Substitutions in a nanobody against a glutathione S-transferase N-terminal domain

The surface this nanobody came to cover combined a helical stretch, bearing hydrophobic side chains and arginines, with neighbouring loops. It belonged to the N-terminal domain of a glutathione S-transferase from Gammaproteobacteria. Every structure and every effect on binding described here was computed, and none was measured.

Target sequence: MATSPQNPAVVTRDDQEQEQVDRETDNLALYYYDTCPFCIRVLRTIERLRLKIELRDIRRVPAYREQLLQGGGSSTVPCLLIQKDDGSLDWLYESDAIMGYLEDRFA

Starting nanobody: EVQLVESGGGLVQPGGSLRLSCAASGFTSSIDFVGWFRQAPGQEREFVALIDLIEDFADYEDSAKGRFTISRDNAKNTVYLQMNSLKPEDTGVYFCAANTASGGSREGFNYWGQGTQVTVSS

Here is the predicted structure of the unmutated complex.
Amino acid sequence: MATSPQNPAVVTRDDQEQEQVDRETDNLALYYYDTCPFCIRVLRTIERLRLKIELRDIRRVPAYREQLLQGGGSSTVPCLLIQKDDGSLDWLYESDAIMGYLEDRFA
Amino acid sequence: EVQLVESGGGLVQPGGSLRLSCAASGFTSSIDFVGWFRQAPGQEREFVALIDLIEDFADYEDSAKGRFTISRDNAKNTVYLQMNSLKPEDTGVYFCAANTASGGSREGFNYWGQGTQVTVSS
């Protein structure tokens, strides 16, 4: 018999914990487009972990594609931009790596 | 040889139902995603539904929510799109598409079927 997925439940946090998480995601932005399968996988992880991350759609805003290519070296998505405390930028490619980073930091 | 074969299209009246099938064969790597897309004459191909076979979730475009259900039967290596409450706006050629972790491109679906026609008309 055919089966349809039951999507997993989002995490729960108290208000103080959630406020801290929301501050800690200020340094993150995700380059994506909305029908990219691997981007969708990252977006589901963001939703499940209840993270507020800036979304930069490279197909709707051509400037985002240019930022991604010039800054990260590739226009491949998904890519998570991480601004470090010293102002330097990390460009984290590959959905598995992005999901692992988010799980390690916020789960 | 890698193939995706759609079936189940046809002519139905508004409010009717159809079940589309996408049978996969010849894949040497696991299929990560299967999606359904539709294209009306003179229009761009648009996303309808997606199932992630690895993470086990489904996603739908807004107008499909509550009307369409994507599902899988692993024994038959087949993904289905159950379409209920069909409207004339749903008319188009429906394509099945797949992506694999080792299929090359990470920017979209890299395997496509030839499509099945769905016509919703009185």

Residues are numbered sequentially along each chain, without an antibody numbering scheme. Each mutant was made from the best design so far, called the working design, and compared with it. The starting nanobody had no reliably predicted position on the target.

The first mutant combined I54→R in CDR2 with E107→T in CDR3, and the predicted effect was neutral. Like its parent, it could not be placed reliably on the target, so there were no contacts to interpret. Neither substitution was kept.

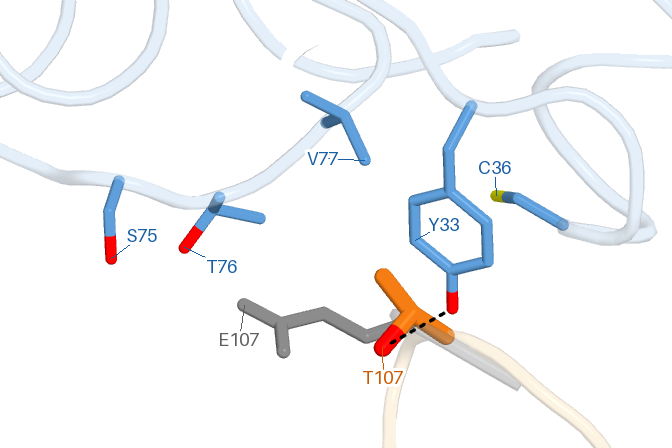
The binder's E107→T is shown with the old side chain in gray, the new one in orange, and target residues including Y33, T76 and V77 in blue. The close-ups each come from a single predicted structure, whose polar contacts are dashed; some don't hold up in repeat predictions, and the text doesn't count them.

D59→T in CDR2 together with S105→D in CDR3 was expected to help, and this mutant became the working design. A well-defined complex now emerged, with the binder's T59 resting against target I40. D105 lay against target F38, E94 and S95, hydrogen bonding through its own backbone to E94 and also to both the backbone and side chain of S95.

Threonine plausibly suited a hydrophobic neighbour better than aspartate had, while a short carboxylate is a good acceptor for serine's hydroxyl and backbone NH. The gain came even though D105 sat near the like charge of target E94, and it could not be assigned to either substitution alone.

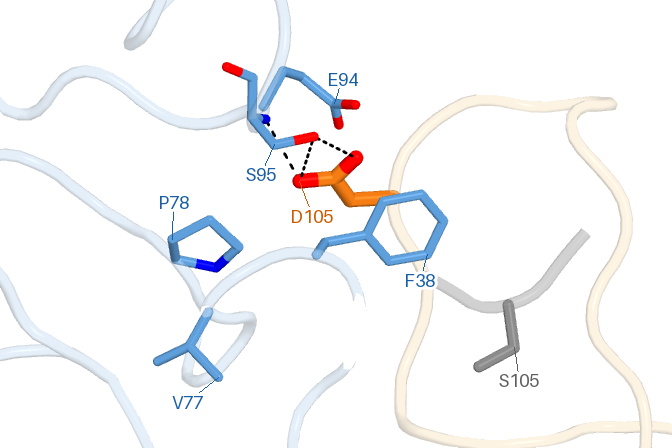
S105→D is shown near target F38, E94 and S95, with the old binder laid onto the new pose.

For F33→I in CDR1 with D105→R, the predicted effect was strongly negative, and the pair was dropped. The binder's F33 had nestled against target P37, F38 and R41, and D105 had supplied hydrogen bonds to E94 and S95. The mutant had no dependable placement. Losing the aromatic face could have caused this, as could replacing a short acceptor with a long, positive donor.

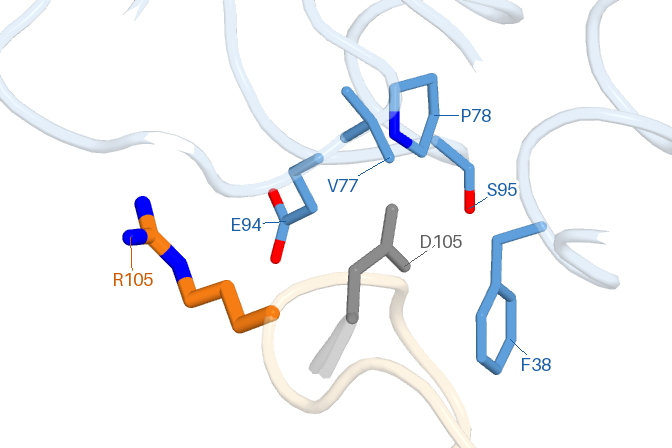
D105→R is shown with target F38, P78, E94 and S95.

D105→W and F109→D, both in CDR3, were expected to hurt badly and were discarded. The prediction no longer settled on a binding arrangement. Tryptophan probably could not reproduce the polar fit of D105 at target S95, and aspartate put a charge where the ring of F109 had covered the nonpolar target P37. Either might have been enough.

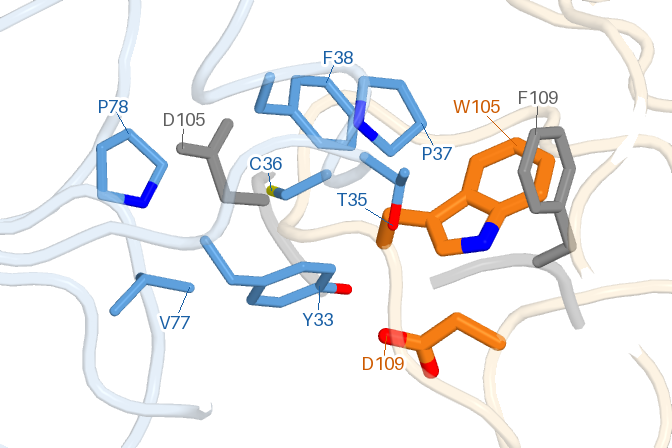
D105→W and F109→D are laid onto the earlier design's pose, near target Y33, P37, F38 and P78.

On its own, A101→G in CDR3 was expected to make little difference, so alanine stayed. Neither residue held a steady contact with the target, which fitted the indifference to losing a methyl group.

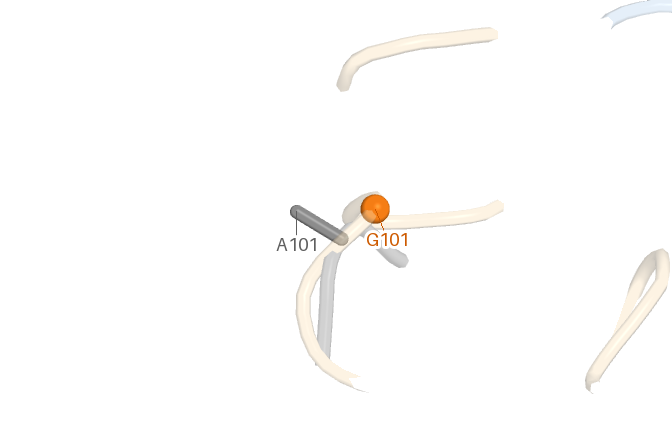
A101→G is shown with no target residue close enough to be drawn.

The next mutant carried L50→Y in CDR2 and F109→R. Its predicted effect was negative, and it was not kept. L50 had only grazed target T35 and I40, whereas Y50 pressed against I40. However, R109 gave up phenylalanine's contact with target P37 and merely brushed F38. The binder also shifted, and its E55 lost a salt bridge to target R41. The missing ring at 109 or the added bulk at 50 may have outweighed the new packing.

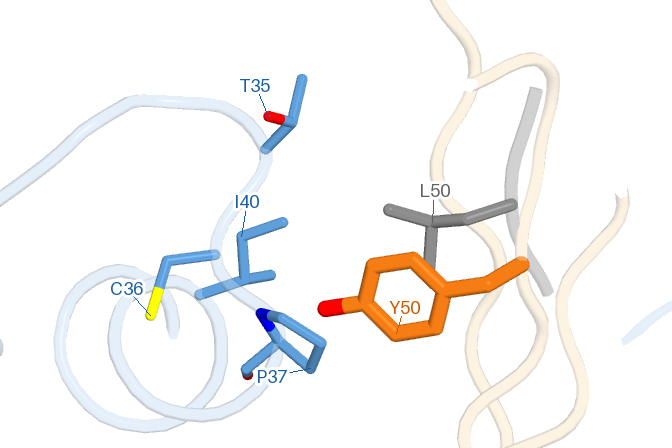
L50→Y is shown beside target T35, P37 and I40.

R106→F in CDR3 had essentially no predicted effect, and the working design kept its arginine. Both side chains made only glancing contact with target F38. An aromatic ring apparently had little to offer from a position so loosely engaged.

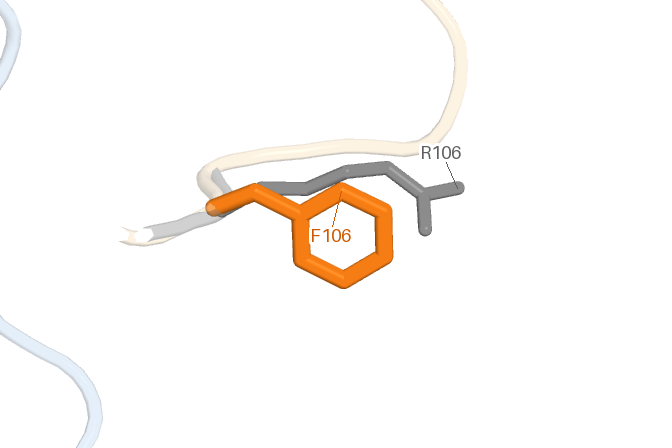
R106→F is shown without target residues, as none lay near enough to draw.

The single substitution D52→N in CDR2 was expected to hurt severely and was rejected. The binder's D52 had formed a salt bridge with target R41, and with asparagine there was no trustworthy model of the complex. Asparagine is nearly the same size and shape as aspartate but is neutral, so this comparison pointed to the negative charge as the important feature.

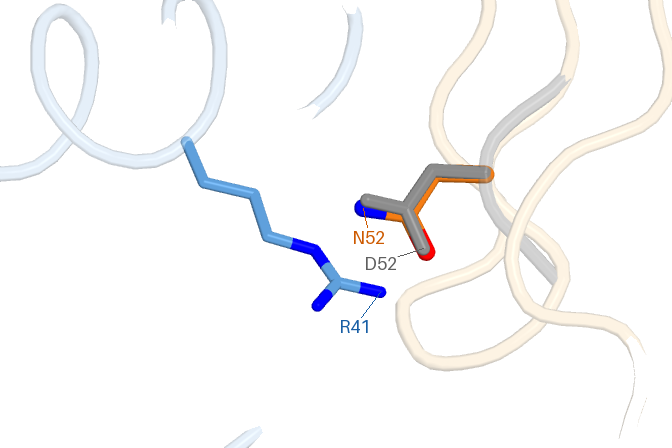
D52→N is laid onto the earlier design's pose, next to target R41.

With N99→Y in CDR3, the predicted effect was about neutral, and the working design stayed as it was. Tyrosine lay against target F38, as asparagine had, while the binder's E55 lost its salt bridge to target R41. The larger ring brought no net benefit, although a local gain could have been offset elsewhere.

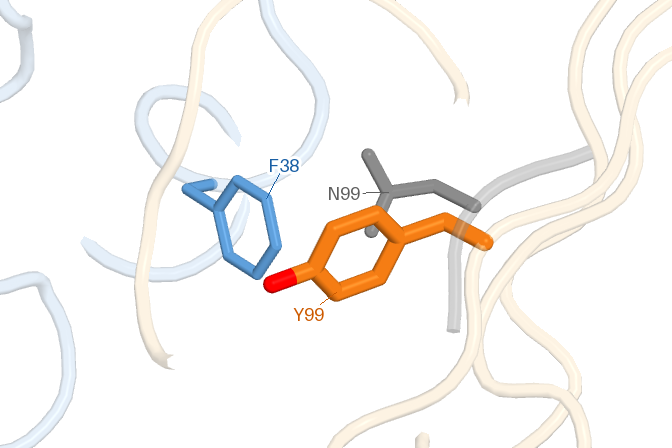
N99→Y is shown next to target F38.

F57→Y in CDR2 paired with N99→V was expected to help greatly, and both entered the working design. The partners of these positions did not change: residue 57 still lay on target I40 and R44, and residue 99 on target F38. The salt bridge from binder E55 to target R41 was lost here too, so it appeared dispensable.

The contacts alone did not explain so large a gain. Compact, nonpolar valine may have fitted F38 better than polar asparagine or bulky tyrosine, and the hydroxyl of Y57 may have suited the polar surroundings of R44. Neither substitution was tested separately.

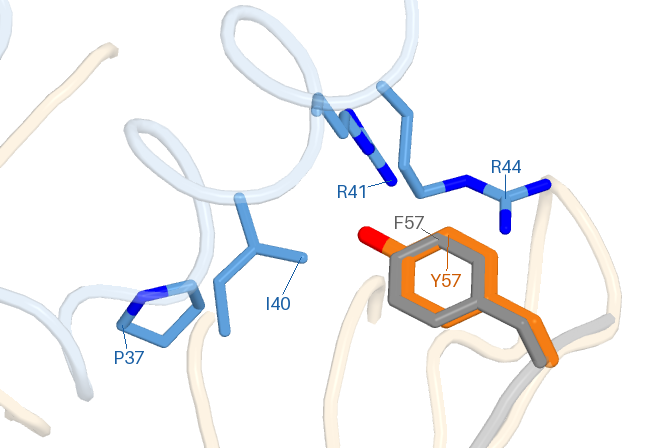
F57→Y is shown with target P37, I40, R41 and R44.

Combining F33→E with G108→L in CDR3 had a strongly negative predicted effect, and neither was retained. F33 had covered target P37, F38 and R41, and the backbone of G108 had hydrogen bonded to target Y33. The mutant could not be positioned with confidence. Although glutamate might seem a natural partner for R41, it would be a poor replacement against proline and phenylalanine. Leucine may also have crowded the CDR3 loop.

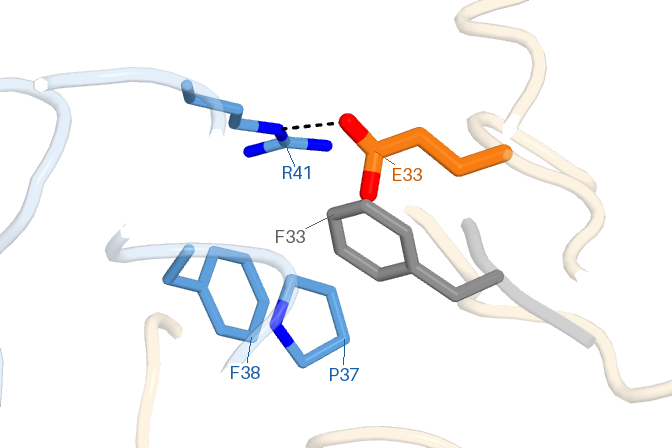
The binder's F33→E is shown near target P37, F38 and R41.

F33→Y and F109→Y together were expected to hurt a great deal, so both phenylalanines stayed. The binder's Y33 still touched target P37 and R41 and gained hydrogen bonds to the P37 backbone and to R41, but it lost the contact with F38. Y109 remained on P37. The binder shifted, and its E55 no longer rested on target R41. Accommodating the hydroxyls may have cost more in packing than the new hydrogen bonds returned.

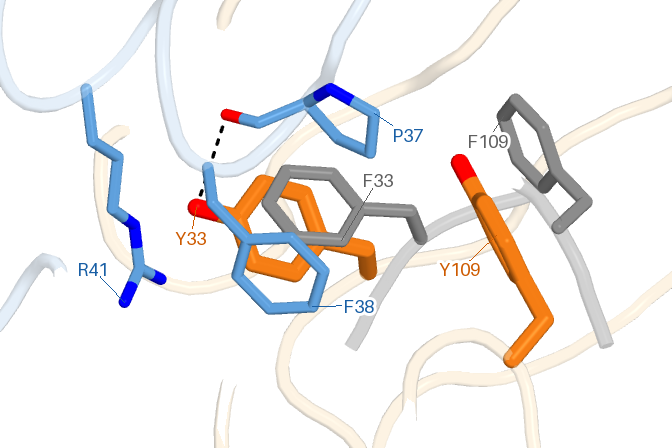
F33→Y and F109→Y are shown around target P37, F38 and R41.

When F33→Y was instead paired with R106→Y, the predicted effect was again strongly negative, and the mutant was set aside. No reliable arrangement remained. R106 had only skimmed target F38 and had tolerated phenylalanine, so suspicion fell on disturbing the fit of F33 against target P37, F38 and R41. That remained an inference, since F33→Y was never made alone.

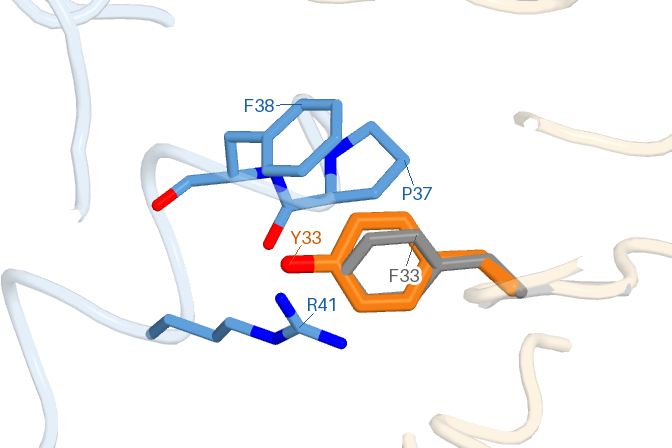
F33→Y is laid onto the earlier design's pose, beside target P37, F38 and R41.

G108→N had a positive predicted effect and was carried forward. Glycine had reached target Y33 with a backbone hydrogen bond, whereas asparagine hydrogen bonded to it through its side chain. The amide may have offered better reach or geometry toward the tyrosine. The result also showed that the position did not require glycine.

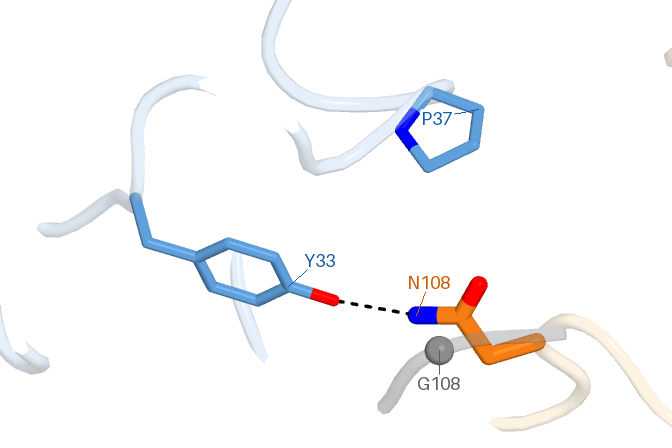
G108→N is shown with target Y33 and P37.

D32→Q in CDR1, made along with A101→G, was expected to help, and the working design took on both. The salt bridge from D32 to target R41 became a hydrogen bond from Q32, and residue 101 went from no steady contact to lightly touching target F38. With the binder's D52 already paired to R41, a neutral partner may have avoided crowding negative charges together. A101→G had been neutral alone, which hinted at a role for glutamine, but that test had used an earlier working design.

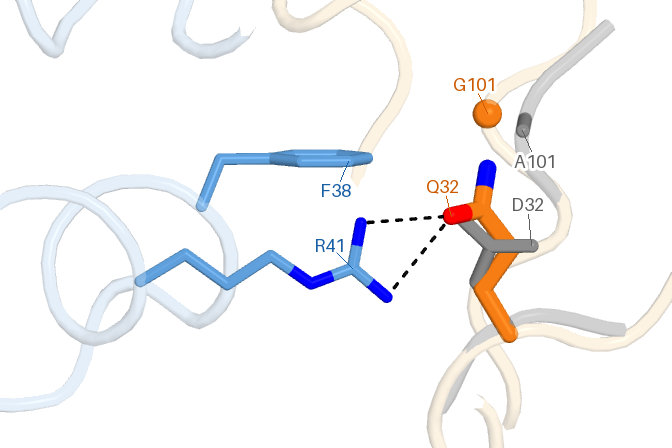
D32→Q and A101→G are shown near target F38 and R41.

For Q32→D with D105→S, the predicted effect was negative by a wide margin, and the working design was left unchanged. D32 regained its salt bridge to target R41. S105, however, only grazed target T76, V77 and E94, without the hydrogen bonds to E94 and S95 or the packing against F38 and P78 that aspartate had provided. The binder's T59 also came away from target I40. Because earlier working designs had tolerated D32, losing D105 was the likelier main cause.

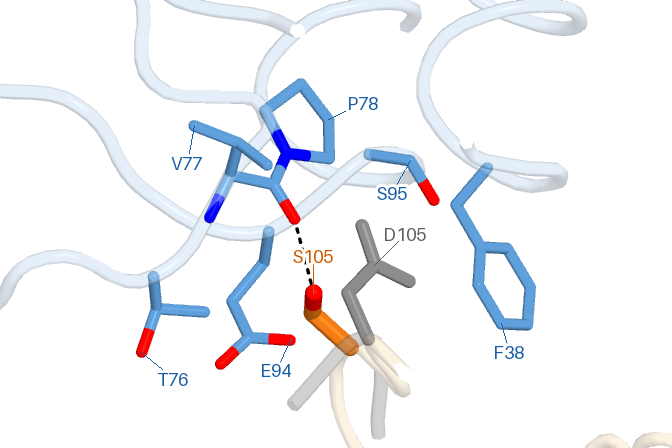
D105→S is shown among target F38, T76, V77, P78, E94 and S95.

The best design overall carried D32→Q, F57→Y, D59→T, N99→V, A101→G, S105→D and G108→N. Their combined predicted effect relative to the start was strongly positive, and the interface was modelled with confidence.

Final nanobody: EVQLVESGGGLVQPGGSLRLSCAASGFTSSIQFVGWFRQAPGQEREFVALIDLIEDYATYEDSAKGRFTISRDNAKNTVYLQMNSLKPEDTGVYFCAAVTGSGGDRENFNYWGQGTQVTVSS

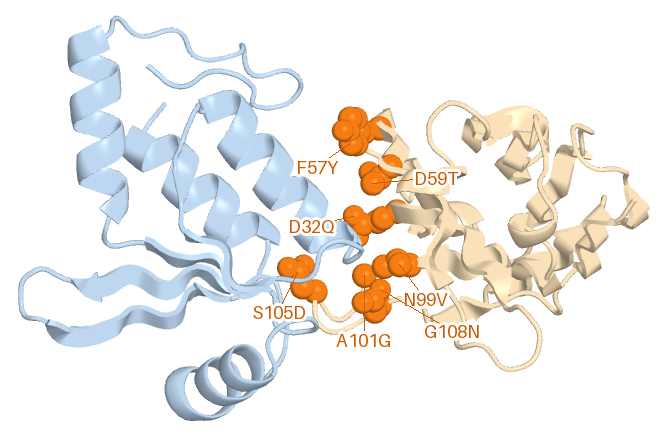
The whole final complex is shown with the target in pale blue, the binder in pale orange, and the side chains that differ from the start as orange spheres.

The predictions favored a binder that surrounded target P37 and F38 with nonpolar side chains, here F33, L50, V99 and F109, and covered target I40 with Y57 and T59. At target R41, they favored a negative charge from D52, accompanied in the best design by a neutral hydrogen bond from Q32. They also favored a short carboxylate at binder position 105 for target S95, despite nearby E94, and an amide at 108 for target Y33. Around these, the binder's framework F47 met target T35, R106 met target T76, and E55 formed a salt bridge with target R44.

The clearest thing to avoid was neutralizing the binder's D52. Every mutant that replaced F33, F109 or D105 was also expected to hurt, although each carried a second substitution. On that evidence, the predictions favored plain aromatic rings at 33 and 109, without charges or added hydroxyls, and aspartate at 105 over serine, arginine or tryptophan.